Mutating a nanobody against a plasmid pRiA4b Orf3-like protein

The target is a plasmid pRiA4b Orf3-like domain-containing protein from Gammaproteobacteria.

Target sequence: MYTLFIQLEPLQIEPPVWRRIRVNSDCTLRKLHHFIQAAFGWHSCHLHEFQVGLNRYTPLDPEFADLQDDAQDDRRIKLTKAFKHVDRVRYTYDFGDSWQHVIALEAQEPSNVSGTWCEVLDGAGACPPEDVGGVPGYQDFLQVISQQGSEEAKEALAWAGGHFDPRLFDCRAANAAVQRICNNLWG

Starting nanobody, numbered sequentially along the chain: QVQLQESGGGLVQPGGSLRLSCAASGSISSLKQMGWYRQDPGKGRELVALINRYDITLYAGSVKGRFTISRDNAKNTVYLEMSSLKPEDTAVYYCNAKTPGPTRYAGDFWGQGTQVTVSS

Every structure and binding outcome here comes from computation, not measurement.

1. Q: What does P102W do in CDR3 of the starting nanobody? A: It is expected to enhance affinity, and the mutant becomes the template for the next round. Proline lies against target A156 and W159. Tryptophan keeps the W159 contact, reaches target V132, D140, F141 and V144, and hydrogen bonds to the V132 backbone. Its broad ring probably fills a largely hydrophobic site that proline only partly covers. Binder N52, Y54 and G101 also gain contacts.

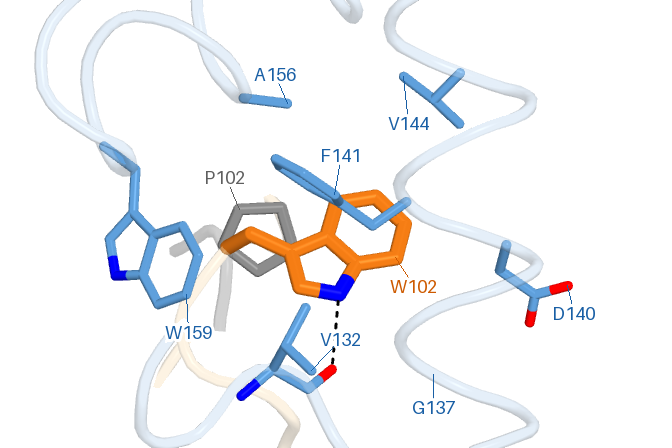
P102W beside target V132, F141, V144 and W159, with the old side chain gray, the new one orange and target residues blue. Dashes in these pictures mark polar contacts in a single prediction; the text goes by what most predictions agree on, which may be fewer bonds.

2. Q: How does K32R, in CDR1, compare with the template? A: Predicted affinity is higher, so the mutation is carried forward. Both side chains form salt bridges with target D94, D97 and D131, but the packing moves from G96 and D97 to D97, D131 and G133. Arginine's wide, flat charged group may fit this acidic cluster better than lysine's compact tip. Binder W102 also picks up target A156.

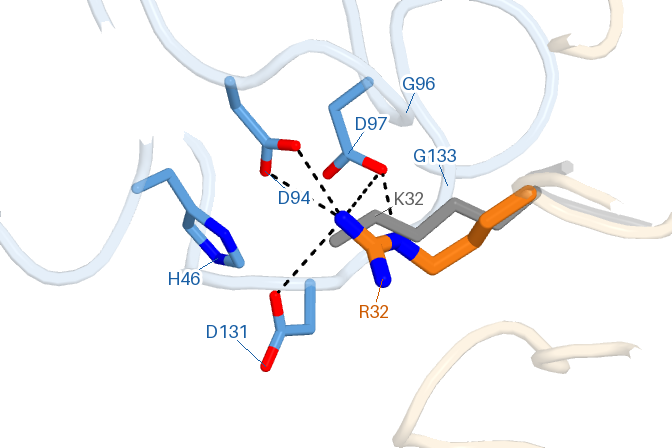
K32R with target D94, D97, D131 and G133.

3. Q: What happens with N52H in CDR2? A: The design ranks far worse and is dropped. Asparagine hydrogen bonds to the backbone of target F95 and rests against F95 and G96. With histidine, the complex cannot be modelled reliably, so its contacts are unknown. A bulkier ring may not fit so close to the target's backbone.

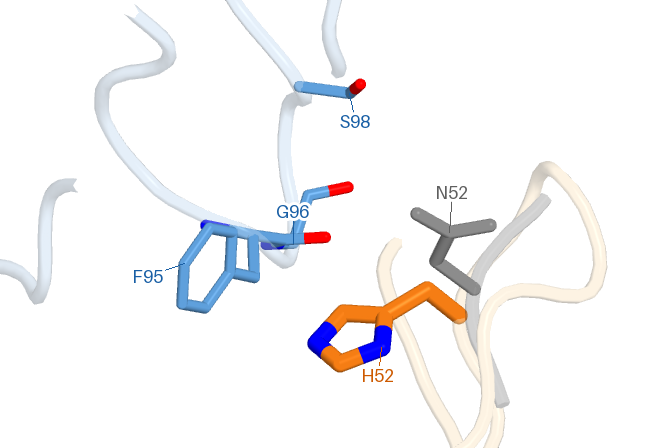
N52H near target F95, G96 and S98.

4. Q: What comes of pairing Y59W in CDR2 with W102K in CDR3? A: Computed binding goes down sharply, and the template stands. Binder position 59 only grazes the target with either ring. K102 makes a salt bridge with target D140 but gives up tryptophan's backbone hydrogen bond and extensive packing, while binder Y54 loses its backbone hydrogen bonds to the target. Putting a charge in a hydrophobic site is the likelier cause, though this round does not separate the mutations.

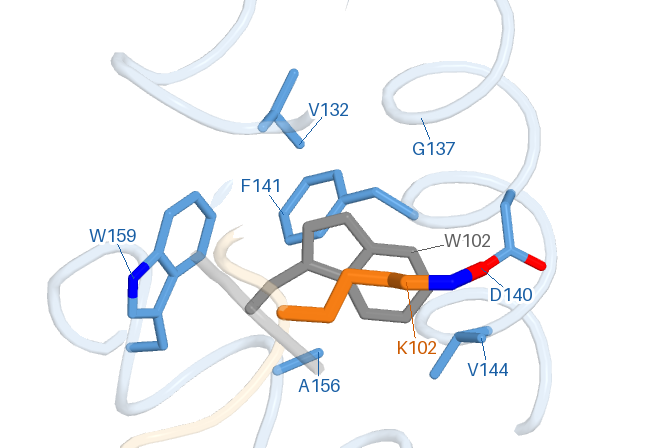
W102K among target V132, D140, F141, V144 and W159.

5. Q: How does the CDR2 pair R53Q/L58I fare? A: It is expected to be a much weaker binder and is set aside. Glutamine keeps arginine's hydrogen bond to the target G133 backbone and adds one to G96, but neither it nor binder Y54 now packs against target P136. I58 touches target L67 and F95 just as leucine does. Losing cover over P136 may matter, although either mutation could contribute.

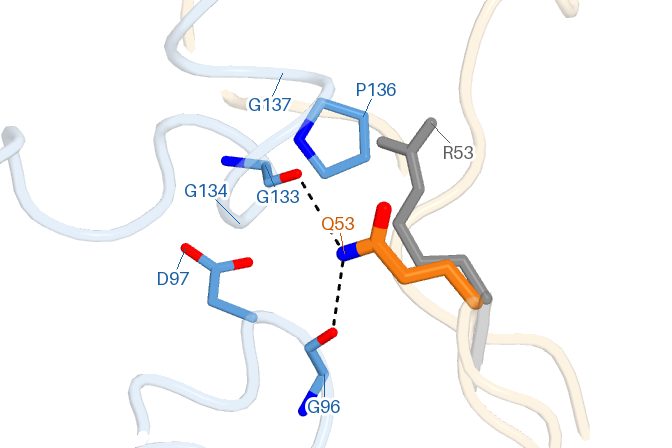
R53Q with target G96, G133 and P136.

6. Q: What is the effect of Q33P in CDR1? A: Predicted affinity is far lower, so glutamine stays. Q33 lies against target G96, whereas the proline variant yields no dependable model of the complex. Proline restricts the backbone and lacks an amide hydrogen, which could distort the segment holding the neighboring binder R32.

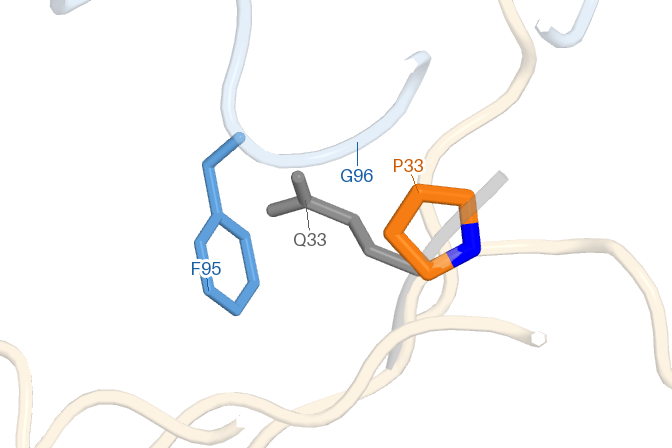
Q33P near target F95 and G96, with the variant laid onto the template's pose.

7. Q: Where does Y54G/R104H, spanning CDR2 and CDR3, leave the design? A: It ranks far worse, and neither mutation is kept. Y54 hydrogen bonds to the backbones of target D97 and V135 and packs against S98 and P136, while glycine holds no lasting contact. R104 forms a salt bridge with target E155, which the shorter, mostly neutral histidine merely brushes. With both losses arriving together, their shares are unclear.

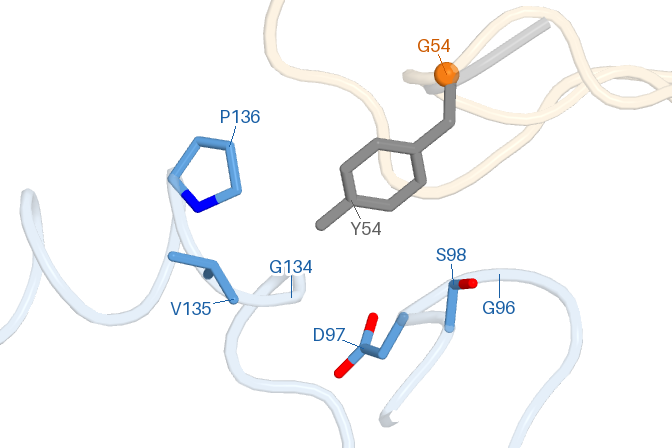
Y54G with target D97, S98, V135 and P136.

8. Q: What follows from I51V/Y59W in CDR2? A: Computed binding goes down, leaving the template unchanged. Binder position 51 hardly meets target F95 before or after. W59 turns tyrosine's marginal contact into a backbone hydrogen bond with target A65, plus a hydrogen bond and packing with D66. However, the nanobody shifts, breaking the contacts of binder L47, Y54 and G61 with target L67, D97 and D66, respectively. The local gains may not repay those losses.

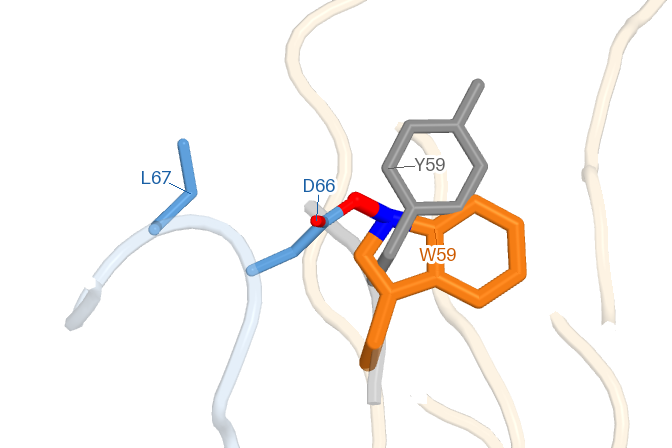
Y59W beside target D66 and L67.

9. Q: What does Y54N do on its own? A: It is expected to reduce affinity and is not retained. Asparagine can form hydrogen bonds, yet it keeps neither tyrosine's bonds to target D97 and V135 nor its packing on S98 and P136. Spanning these two target loops appears to take the length and surface of the aromatic side chain.

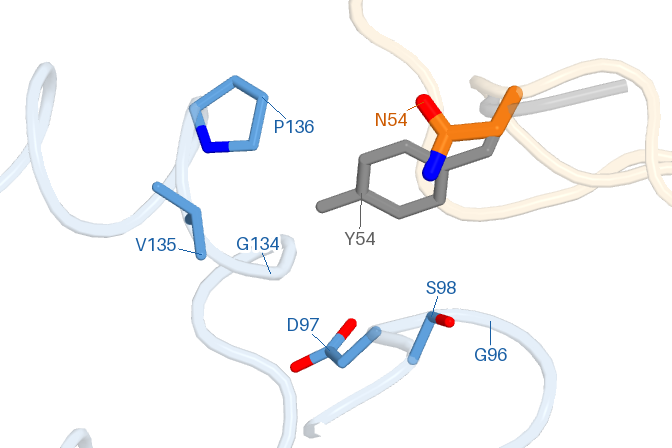
Y54N with target D97, S98, V135 and P136.

10. Q: And R53T, one position earlier in CDR2? A: Predicted affinity is lower, so arginine remains. Threonine makes no stable contact, giving up the hydrogen bond to the target G133 backbone and the packing on P136. Binder Y54 also loses its bond to target D97. Both threonine and the earlier glutamine miss P136, suggesting that arginine's long side chain is useful for lying along that ring.

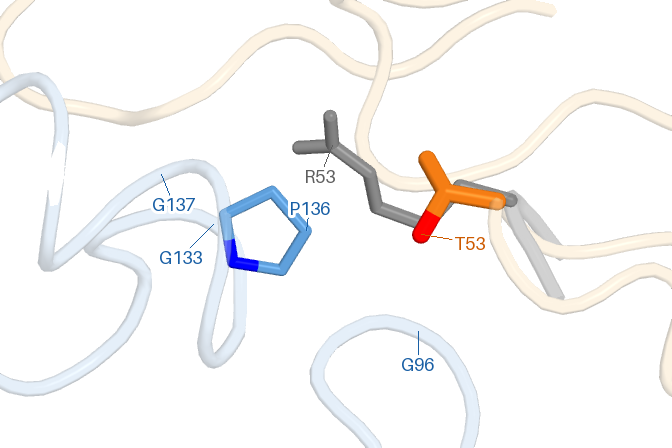
R53T near target G133 and P136.

11. Q: What results from L31F in CDR1 together with I56E in CDR2? A: L31F/I56E ranks better and becomes the template. Binder position 31 has no persistent target contact as either residue. I56 only skims target F95 and S98, whereas glutamate hydrogen bonds to S98, although binder L58 loses its packing on target L67. A carboxylate suits a serine hydroxyl and could explain the gain, but an indirect effect of F31 cannot be excluded.

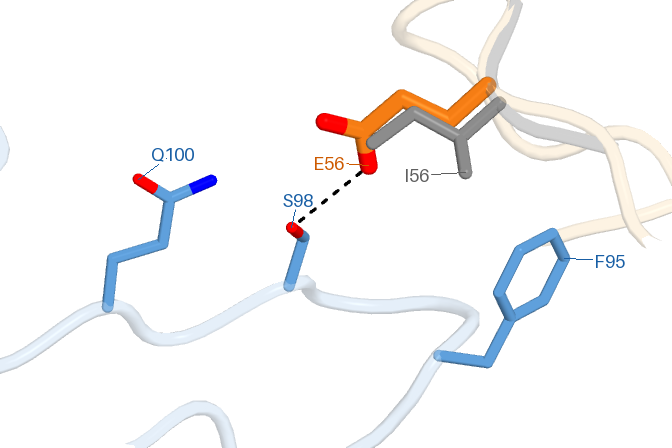
I56E with target F95, S98 and Q100.

12. Q: How does the template respond to R32N? A: Computed binding falls steeply, and the mutation is discarded. Arginine's salt bridges with target D94, D97 and D131, along with its packing, give way to a hydrogen bond with D97. Short, neutral asparagine presumably can neither span the acidic cluster nor offset its charge.

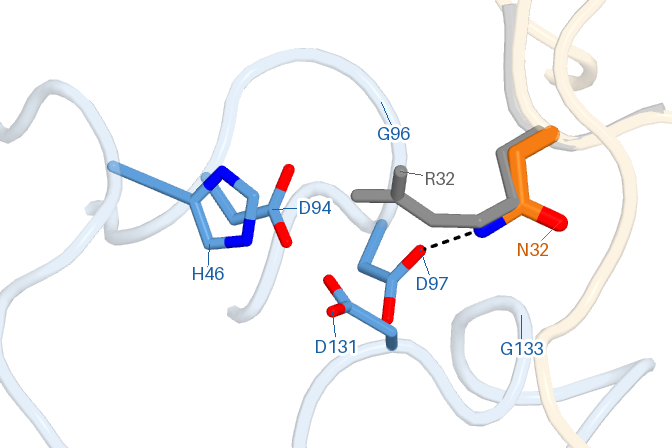
R32N with target D94, D97 and D131.

13. Q: What does L50V change in CDR2? A: Predicted affinity is about the same, and the template keeps leucine. Both side chains pack against target F95. Valine is smaller but still nonpolar, which seems sufficient beside this aromatic ring.

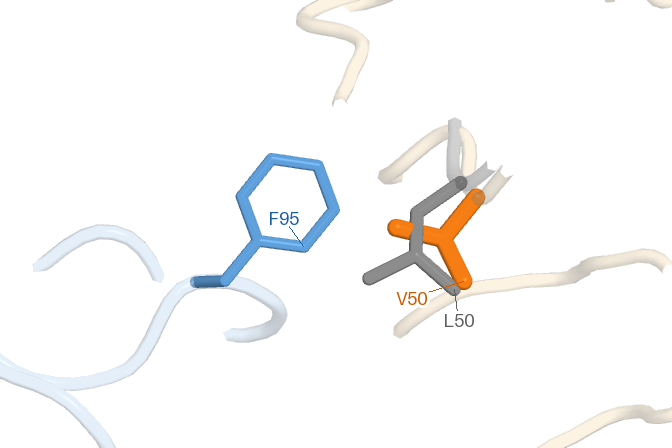
L50V beside target F95.

14. Q: What about R104P in CDR3? A: The design ranks about level with the template, which stays in place. The salt bridge with target E155 disappears, and proline has no regular contact with the target. That ion pair therefore seems to add little, and its loss is probably not the main reason Y54G/R104H fares poorly.

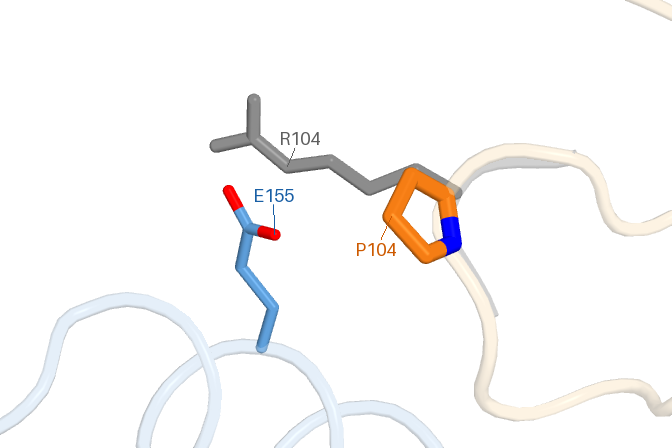
R104P near target E155.

15. Q: What is the outcome of R32H in CDR1? A: It is expected to be a far weaker binder, so R32 is retained. Histidine packs against target G96 and G133 but forms none of the salt bridges with D94, D97 and D131. Binder Y54 and W102 also lose contact with target D97 and A156, respectively. As with asparagine, the likely shortfall is in reach and positive charge.

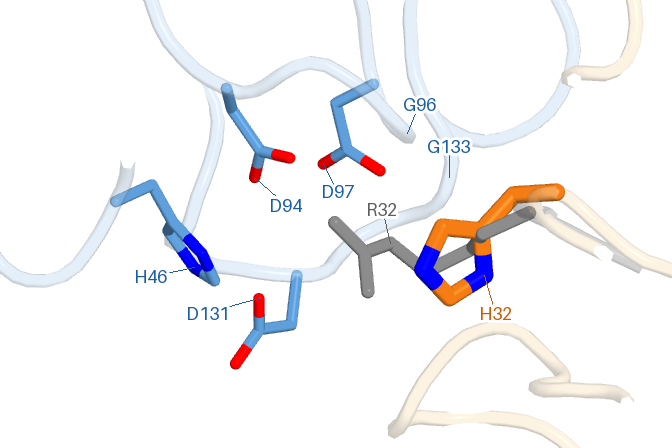
R32H with target D94, G96, D97, D131 and G133.

The best design overall is the template from round 11, carrying L31F/K32R/I56E/P102W. It ranks far better than the starting nanobody, and its interface is predicted with confidence.

Final sequence: QVQLQESGGGLVQPGGSLRLSCAASGSISSFRQMGWYRQDPGKGRELVALINRYDETLYAGSVKGRFTISRDNAKNTVYLEMSSLKPEDTAVYYCNAKTPGWTRYAGDFWGQGTQVTVSS

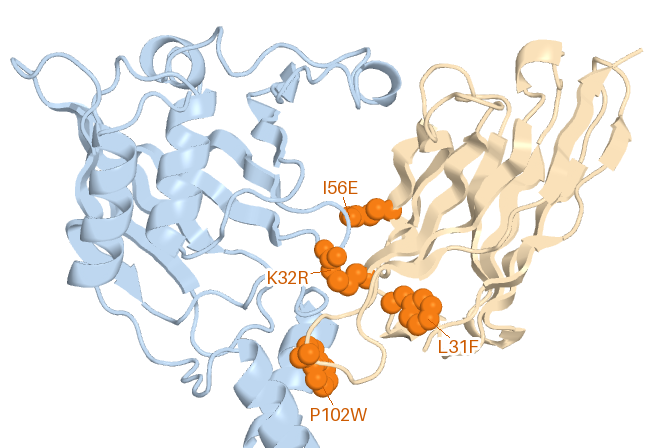
The final complex, with the target pale blue, the binder pale orange and side chains that differ from the start as orange spheres.

What does this target want from a binder? The predictions favor a long, positive side chain at binder position 32, with arginine ahead of lysine, to meet target D94, D97 and D131. At 102 they favor tryptophan, covering the largely hydrophobic site around target V132, F141, V144, A156 and W159.

In CDR2, they favor a compact N52 against the target F95 backbone, a long R53 along G133 and P136, and an aromatic Y54 linking the loops that bear D97 and V135. Binder E56 offers a hydrogen bond to target S98, though its predicted benefit is seen only together with F31. There is more freedom at binder position 50, where leucine or valine serves, and at 104, where the salt bridge appears dispensable.

The models argue against short, neutral residues at binder position 32, proline at 33, histidine at 52, and shortening the side chain at 53 or 54. Designs containing K102 or W59 also rank worse, though these mutations appear only in pairs. A new salt bridge or hydrogen bond is not enough to raise computed binding when established packing is lost with it.